Mutating a minibinder against a PPC domain-containing protein

The target is a PPC domain-containing protein, or possibly one domain of it: MQYSEGQIGRVFTVRIDDREDFISEVRRFVAAMNIQSGMIHFLGAVRSARIVTGPKEPVIPPAPRREEIFGGWELLGFATIYPGEEGPSIHIHTVAGRGIRSLSGCLREKAEVYIVIEAIITEFVGISAKRIFDEKTGVDLPVFDRVLP

The starting binder is a helical miniprotein of 94 residues: GDGEEDEAEKEKEEFISFLFMIFDELLDELEDIAEENGIDPEDFLEIVQELKDVFDDFIDEVEKEPGKDIDYEEVLKELLKILGENIIKLFGNV

Predicted structure:
């Protein structure tokens, strides 16, 4: 187990508006506020989104199951923020619902807001973390500065 | 890739997004039909899962093809045929 210890820094309440791209707006905000590490809790809805709903098979490296949703879907989720190789790296998971249908997974590439997404962004300070490509798994992983024996 | 291969791959991505939109619209219509006919929600969710498995396998086959080699009209016709056949089968079991 790897870990890093820190403290809670700033807290932000954020509103992303109708037809804005949730992923792009959050990335832009995180960069603008110079947030190095943190978490995001969010709720709202999307008109459309791209979601990875798991691997095709539980193998290394994974091949993702990609889905796209349309027509208005309720979202509830959270994300982690760590420094990446090309700026802030934000890893977003959500559940998404429409009628009796639901799915869950990793929100990637685009998510067009329907009416609003409300987000609470909590900054972490004093932690050592960077999200880096891991050759062993073929995906980006956070690397922390301590190991629990 | 060059500019032509990049454009063909972008067109393929847009086509796949269109297929997902078609599938979502189909499921919305089937949910309405299931409600109108008093189909048990658990039975309907099983139908949805089976249709999603069929759809996902179809998308996997499309993703394997280079964008420049895809006959989009023929692929759409084949999807609608496969989904239609499975809908008849699955609703017939309820």
């Amino acid at each position: 187990m790897q870990y890093s210890e820190g403290q809670i820094g700033r807290v932000f309440t954020v509103r992303i508006d109708d037809r804005e791209d949730f992923i792009s707006e959050v990335r832009r905000f995180v960069a603008a506020m110079n947030i190095q590490s943190g978490m995001i809790h969010f709720l709202g809805a999307v008109r459309s989104a791209r979601i990875v709903t798991g691997p095709k098979e539980p193998v290394i490296p994974p091949a993702p199951r990609r889905e796209e949703i349309f027509g208005g879907w309720e979202l509830l989720g959270f994300a982690t923020i760590y420094p990446g190789e090309e700026g802030p790296s934000i890893h977003i998971h959500t559940v998404a619902g429409r009628g009796i249908r639901s799915l869950s997974g990793c929100l990637r590439e685009k998510a067009e807001v329907y009416i609003v997404i409300e987000a609470i962004i909590t900054e972490f300070v004093g932690i050592s973390a960077k999200r880096i490509f891991d050759e062993k798994t073929g995906v980006d992983l956070p690397v922390f500065d301590r190991v629990l024996p | 890739g060059d500019g032509e291969e990049d454009e063909a791959e972008k067109e393929k991505e847009e086509f796949i997004s269109f297929l997902f939109m078609i599938f979502d619209e189909l499921l919305d219509e089937l949910e309405d039909i299931a409600e109108e006919n008093g189909i048990d929600p658990e039975d309907f969710l099983e139908i949805v899962q089976e249709l999603k498995d069929v759809f996902d396998d179809f998308i996997d086959e499309v993703e394997k093809e280079p964008g420049k080699d895809i006959d989009y009209e023929e692929v759409l016709k084949e999807l609608l045929k496969i989904l239609g056949e499975n809908i008849i089968k699955l609703f017939g079991n309820v």

The site consists of target strands and adjoining loops. The stretch from E67 to F70 offers acidic side chains, backbone hydrogen-bonding groups and an aromatic ring. Around it are the basic R50, K56, R65, R66, R98 and R101, and a hydrophobic loop residue, I100. No experiment stands behind these structures or binding outcomes; all are computed predictions.

On the binder's first helix, S17, F20, M21 and D24 follow the E67 to F70 stretch, while L27, D28 and E31 meet the region around target I100. On the second helix, F44 and L45 cover I100, and D56 and D60 pair with target R65 and K56, respectively. Each step modifies the current lead, the best design so far, and is compared with it.

Step 1 makes F20M+L45I+D60E, and the binder is predicted to bind worse. In the lead, F20 lies against target E67, E68 and F70, L45 against I100, and D60 forms a salt bridge with K56. The mutant cannot be placed reliably, so its contacts are unknown. Each mutation preserves hydrophobicity or charge, which suggests that shape or reach matters at one or more of these positions.

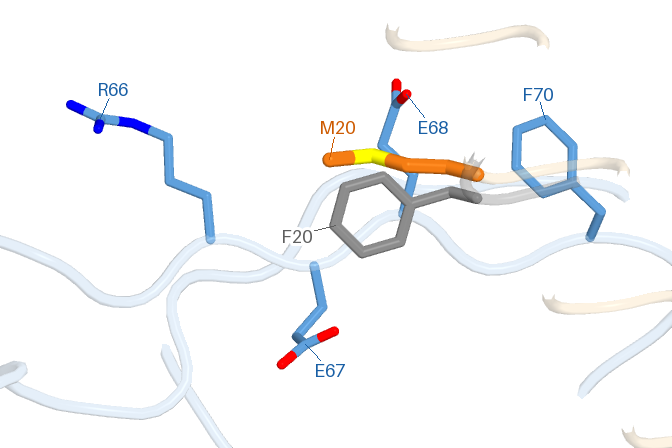
Binder F20M, with the old side chain in gray, the new in orange, and target R66, E67, E68 and F70 in blue. Each close-up shows one of several predicted models, with close polar atoms joined by dashes; the description keeps to bonds found in a majority of the models.

In step 2, modeling suggests that S17M+D24E+E31R+P41Y loosens binding. Binder S17 originally hydrogen bonds to target E68, D24 to the F70 backbone and E31 to the I100 backbone; D24 also pairs with R101, and P41 grazes I100. No dependable arrangement emerges for the mutant. Losing the serine hydroxyl or bringing arginine near target R101 could each contribute.

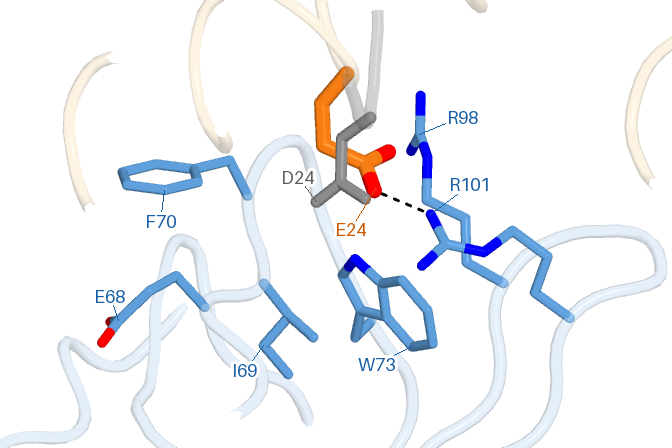
Binder D24E beside target E68, I69, F70 and R101.

With M21V+D24F+E31F+L45V, step 3, the binder is expected to grip the target less well. Binder M21 and L45, which rest on target F70 and I100, become shorter, while the groups at 24 and 31 that bond to the target backbone give way to phenyl rings. The new geometry is uncertain, but those rings cannot supply the same hydrogen bonds.

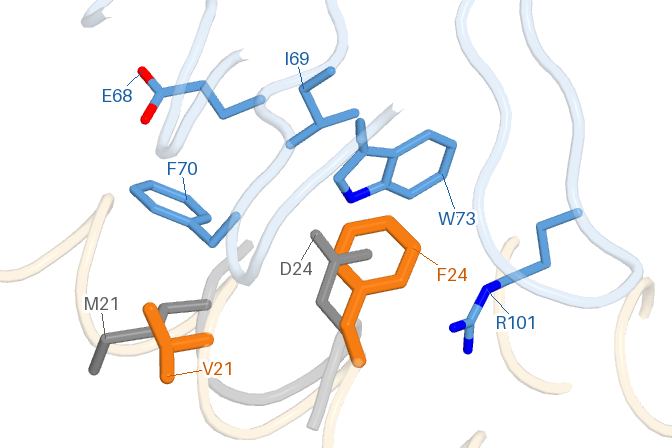
Binder D24F and M21V near target I69, F70, W73 and R101.

Step 4, D28I, likely disfavors complex formation, according to the prediction. Binder D28 forms salt bridges with target R98 and R101, and the mutant has no well-defined placement. A branched hydrocarbon is presumably a poor neighbor for these charged groups.

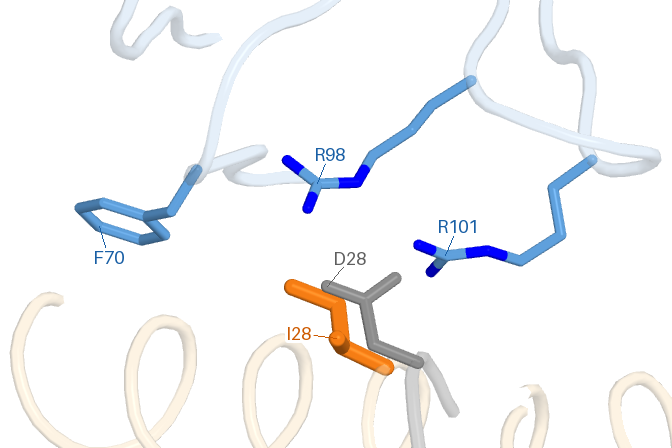
Binder D28I with target F70, R98 and R101.

If F20Y+D24L+E31Y is made, as in step 5, predicted binding is weaker. Binder position 20 remains aromatic, but the carboxylates that bond to the backbone of target F70 and I100 are gone. Leucine is near aspartate in size yet has no polar tip. That is a plausible cost, though there is no trustworthy complex to inspect.

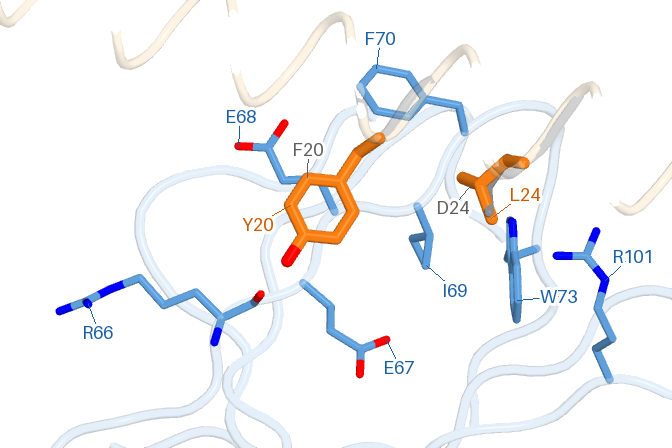
Binder D24L and F20Y, overlaid on the earlier design's pose, near target E67, E68, F70 and R101.

In step 6, the modeled complex suggests that D28S leaves binding about the same. The salt bridges to target R98 and R101 give way to a hydrogen bond with R98. Set beside the isoleucine result, this implies that a small polar group can stand in for the charge. The starting design remains the lead.

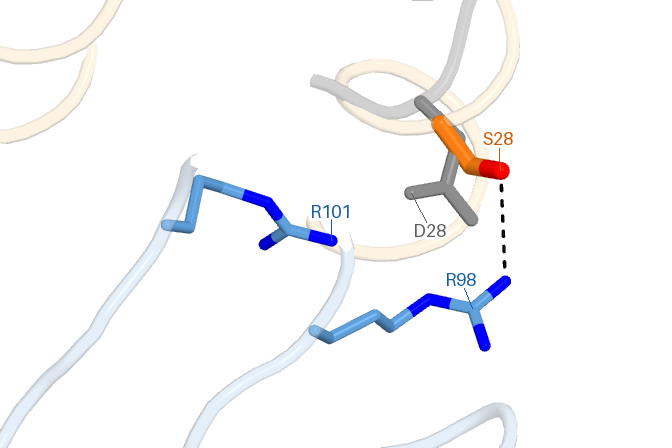
Binder D28S with target R98 and R101.

With M21R+D24N+A34S, step 7, the predicted grip is far better. Binder N24 gives up the aspartate's salt bridge to target R101, but keeps the hydrogen bond to the F70 backbone, adds another to the E68 backbone, and settles against I69 and F70. An amide both donates and accepts hydrogen bonds, which suits an exposed strand backbone. Target R101 now pairs with binder E31.

Binder R21 rests on target F70 as methionine did, and S34, like alanine, makes no lasting contact. N24 is therefore the likeliest contributor, although it is not tested alone. All three mutations pass into the current lead.

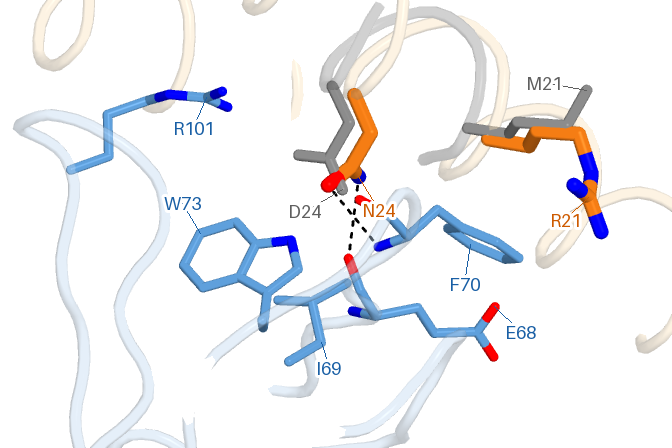
Binder D24N and M21R beside target E68, I69, F70 and R101.

Step 8, F20E+L27F+E31P, is predicted to strongly disfavor complex formation. In the lead, F20 lies on target E67 and E68, L27 on R101, and E31 engages both R101 and the I100 backbone. The mutant finds no convincing fit. Glutamate at 20 would face acidic neighbors, while proline at 31 removes the carboxylate and may distort the helix.

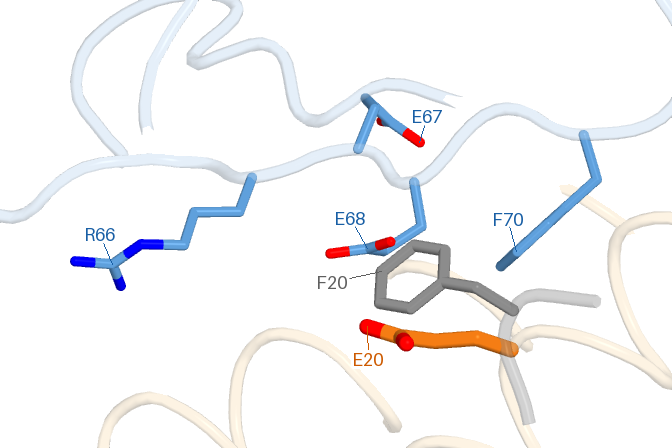
Binder F20E near target R66, E67, E68 and F70.

If S17Q+R21A+D60S is made, in step 9, the binder is expected to bind far worse. The mutations disturb separate parts of the interface: S17 hydrogen bonds to target R50 and E68, R21 covers F70, and D60 pairs with K56. Glutamine may be too long, alanine too short, and serine lacks the charge, but the mutant's position is too uncertain to say which matters.

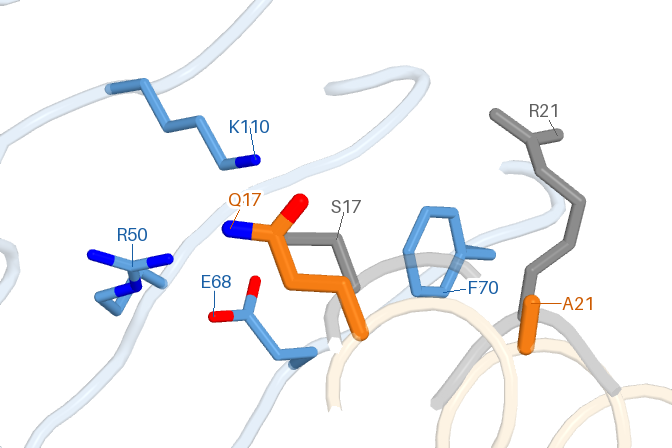
Binder S17Q and R21A with target R50, E68, F70 and K110.

For step 10, the model suggests that L45H loosens binding. Leucine on the second helix sits against target I100, whereas histidine only brushes it. Binder D60 gains a salt bridge to target R65, evidently without making up the loss. This single mutation argues for a well-fitted hydrophobic partner for I100.

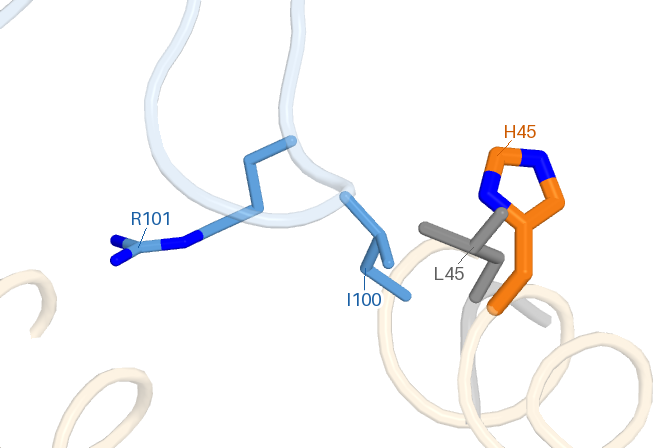
Binder L45H beside target I100 and R101.

With D28R, step 11, the computed grip is far worse. The acid that paired with target R98 and R101 becomes another positive charge, and no reliable complex results. Repulsion and bulk are reasonable explanations, consistent with serine being tolerated here and isoleucine being unfavorable. The step 7 design stays in the lead.

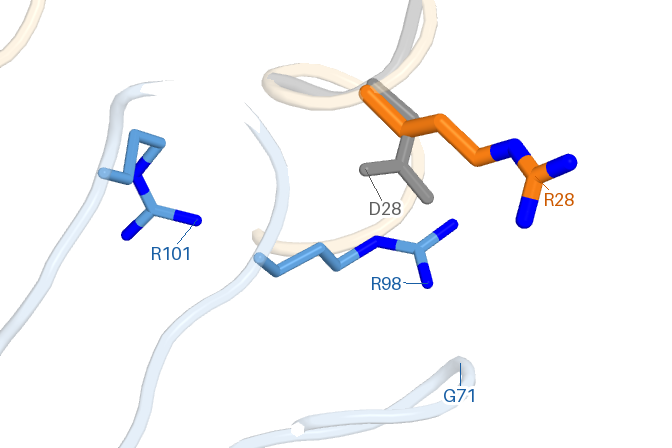
Binder D28R near target G71, R98 and R101.

Step 12, E13D, is predicted to favor complex formation. The shorter acid, on the first helix, no longer lies against target R50 but keeps its salt bridge, and adds a salt bridge and a backbone hydrogen bond with R66. Binder I16, S17 and F20 also pick up contacts with R66. The like charge of target E109 remains close, so the gain seems to come from engaging R66 more than from relieving repulsion. D13 is carried forward.

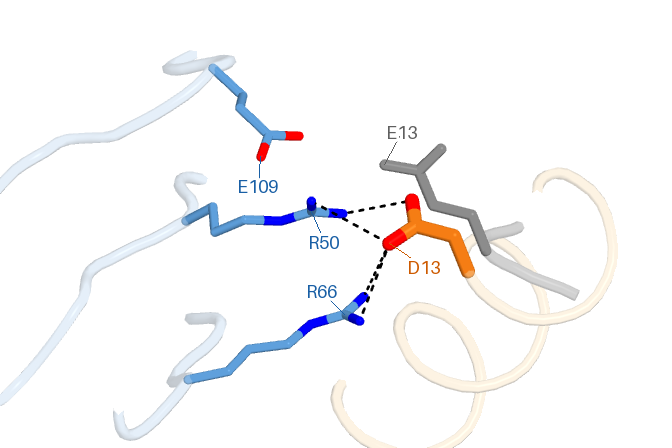
Binder E13D with target R50, R66 and E109.

In step 13, the modeled complex suggests that D53E+D56S+E63M+L79N tightens binding. On the second helix, binder D56 paired with target R65 but also sat near the acidic E67; S56 has neither interaction and only skims target K56 and R65. Binder E53 now just reaches R65, M63 gives up a salt bridge to K56, and position 79 on the third helix remains without a steady contact.

The backbone hydrogen bond between binder D13 and target R66 also disappears, as do the contacts of I16 and S17 with that arginine. Removing repulsion near target E67 may help, but the contacts do not fully explain the gain. All four mutations join the current lead.

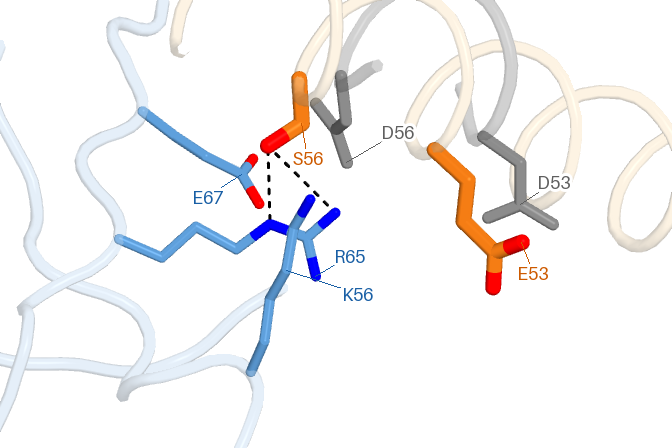
Binder D56S and D53E near target K56, R65 and E67.

With D13E+N24Y+L27A+E31Q, step 14, the binder is predicted to grip less well. Binder Y24 lies against target I69, F70 and W73 and hydrogen bonds to E67, but loses asparagine's bonds to the E68 and F70 backbone. Binder Q31 hydrogen bonds to R101, in place of the salt bridge and the bond to the I100 backbone. E13 again leans on target R50, and position 27 stays marginal. Aromatic contact may be poor compensation for backbone bonding, although undoing the favorable E13D could also account for some of the loss.

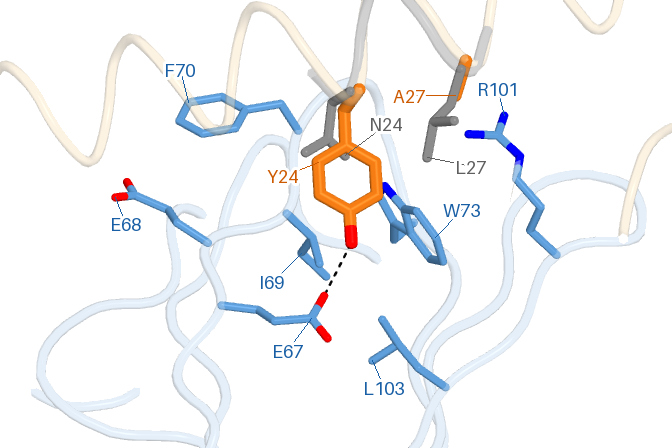
Binder N24Y and L27A with target E67, I69, F70, W73 and R101.

Step 15, D2T, leaves predicted complex formation essentially unaffected. Neither residue, at the start of the first helix, holds a contact with the target. Binder L27 rests more fully on target R101 without evident benefit, and the mutation is not kept.

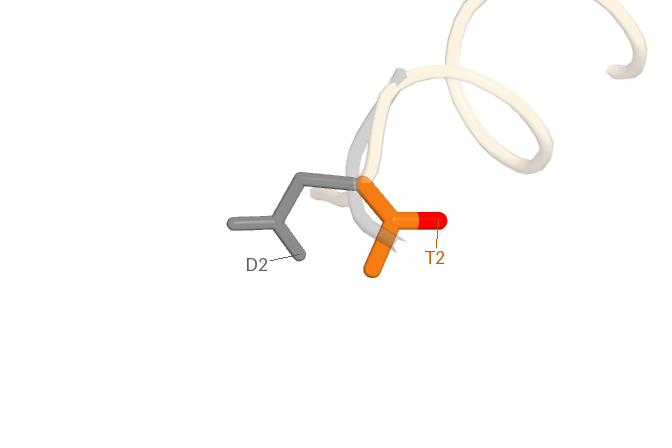
Binder D2T, with no target residue close enough to draw.

If L27A+L45A+D60Y is made, in step 16, modeled binding is far worse. Binder A27 does rest against target R101, but A45 scarcely reaches I100, and Y60 exchanges the K56 salt bridge for contact with target A63. New contacts from binder K52 to target E67 and binder D57 to target R65 do not rescue it. The loss at I100 echoes L45H, and the missing charge may add to it.

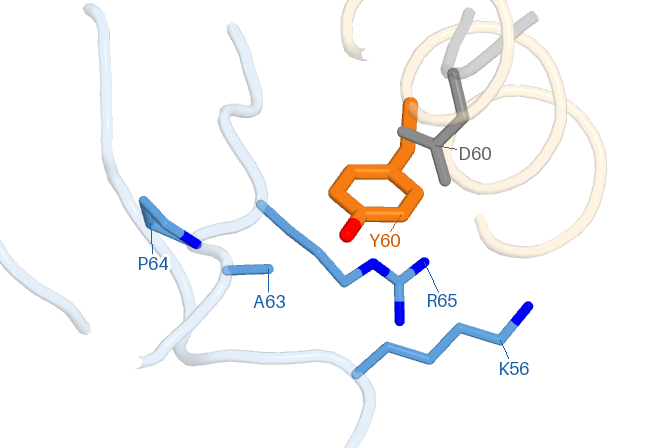
Binder D60Y beside target K56, A63, P64 and R65.

For step 17, the model suggests that D2T+E29V+E73P makes little difference to binding. These binder positions, on the first and third helices, have no persistent target contact before or after. Binder L27 again settles onto target R101, and the lead is unchanged.

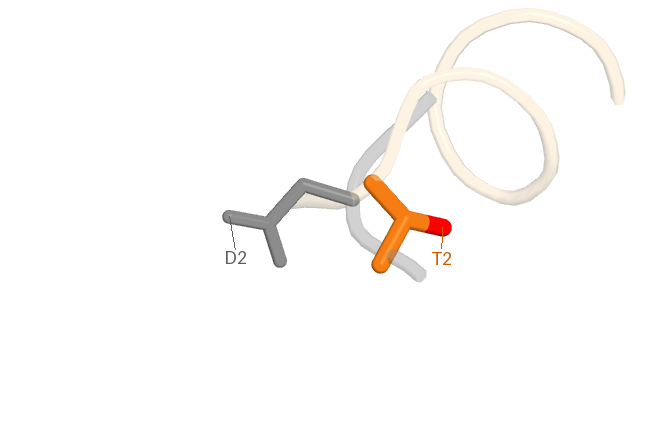
The binder's D2T mutation, with no target residue within drawing range.

With D13N+F20N+R21E+D57N, step 18, the expected grip is far worse. Neutralizing binder D13 and D57 removes their salt bridges to target R50 and K56. Binder N20 touches and hydrogen bonds to E68, but no longer spans E67 and F70. E21 still rests on target F70, though it brings negative charge toward an acidic strand, and binder K52 gains packing against E67. The lost ion pairs and aromatic surface probably act together, and these mutations are dropped.

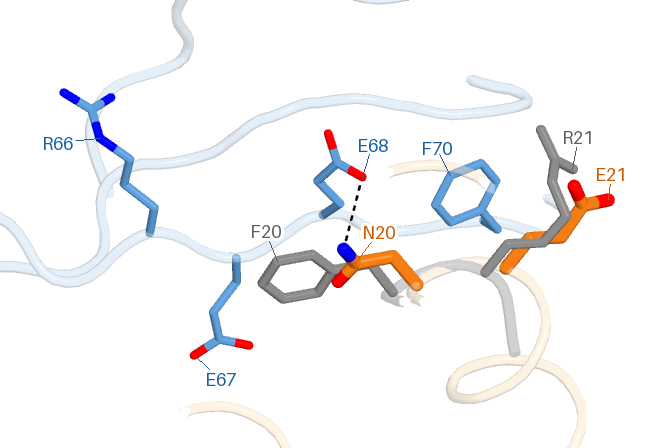
Binder F20N and R21E near target R66, E67, E68 and F70.

The best design overall is that of step 13, which carries E13D+M21R+D24N+A34S+D53E+D56S+E63M+L79N and is predicted to bind far better than the start: GDGEEDEAEKEKDEFISFLFRIFNELLDELEDISEENGIDPEDFLEIVQELKEVFSDFIDEVMKEPGKDIDYEEVLKENLKILGENIIKLFGNV

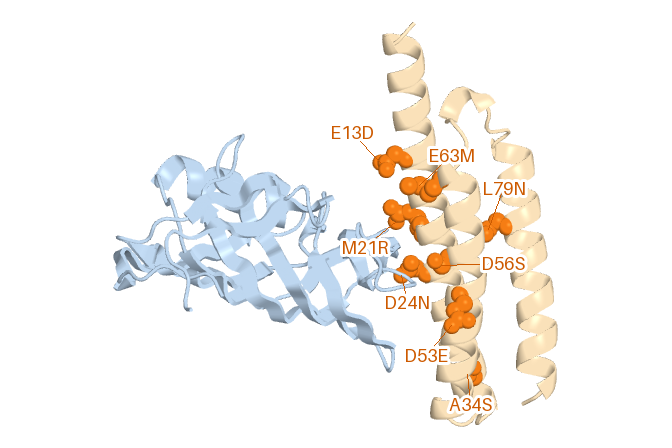
The whole final complex, with the target in pale blue, the binder in pale orange, and side chains that differ from the start as orange spheres.

The predictions favor a binder whose first helix satisfies the target's exposed strand backbone. Asparagine at binder position 24 does this at target E68 and F70, supported by phenylalanine at 20, a long side chain at 21 over F70, and serine at 17 bonding to R50 and E68. These preferences are inferred from combined mutations, as is that for glutamate at 31, which engages target R101 and the I100 backbone.

Single mutations give firmer predicted support for aspartate at binder 13 near target R50, aspartate or serine at 28 facing R98 and R101, and leucine at 45, which covers I100 together with binder F44. The favored second helix also offers acids at 57 and 60 to target K56, lysine at 52 to target E67, and a neutral residue at 56. The predictions argue against positive charge or hydrophobic bulk at 28, a small or polar residue at 45, losing the ring at 20, and trading the backbone hydrogen bonds of 24 and 31 for larger nonpolar surfaces.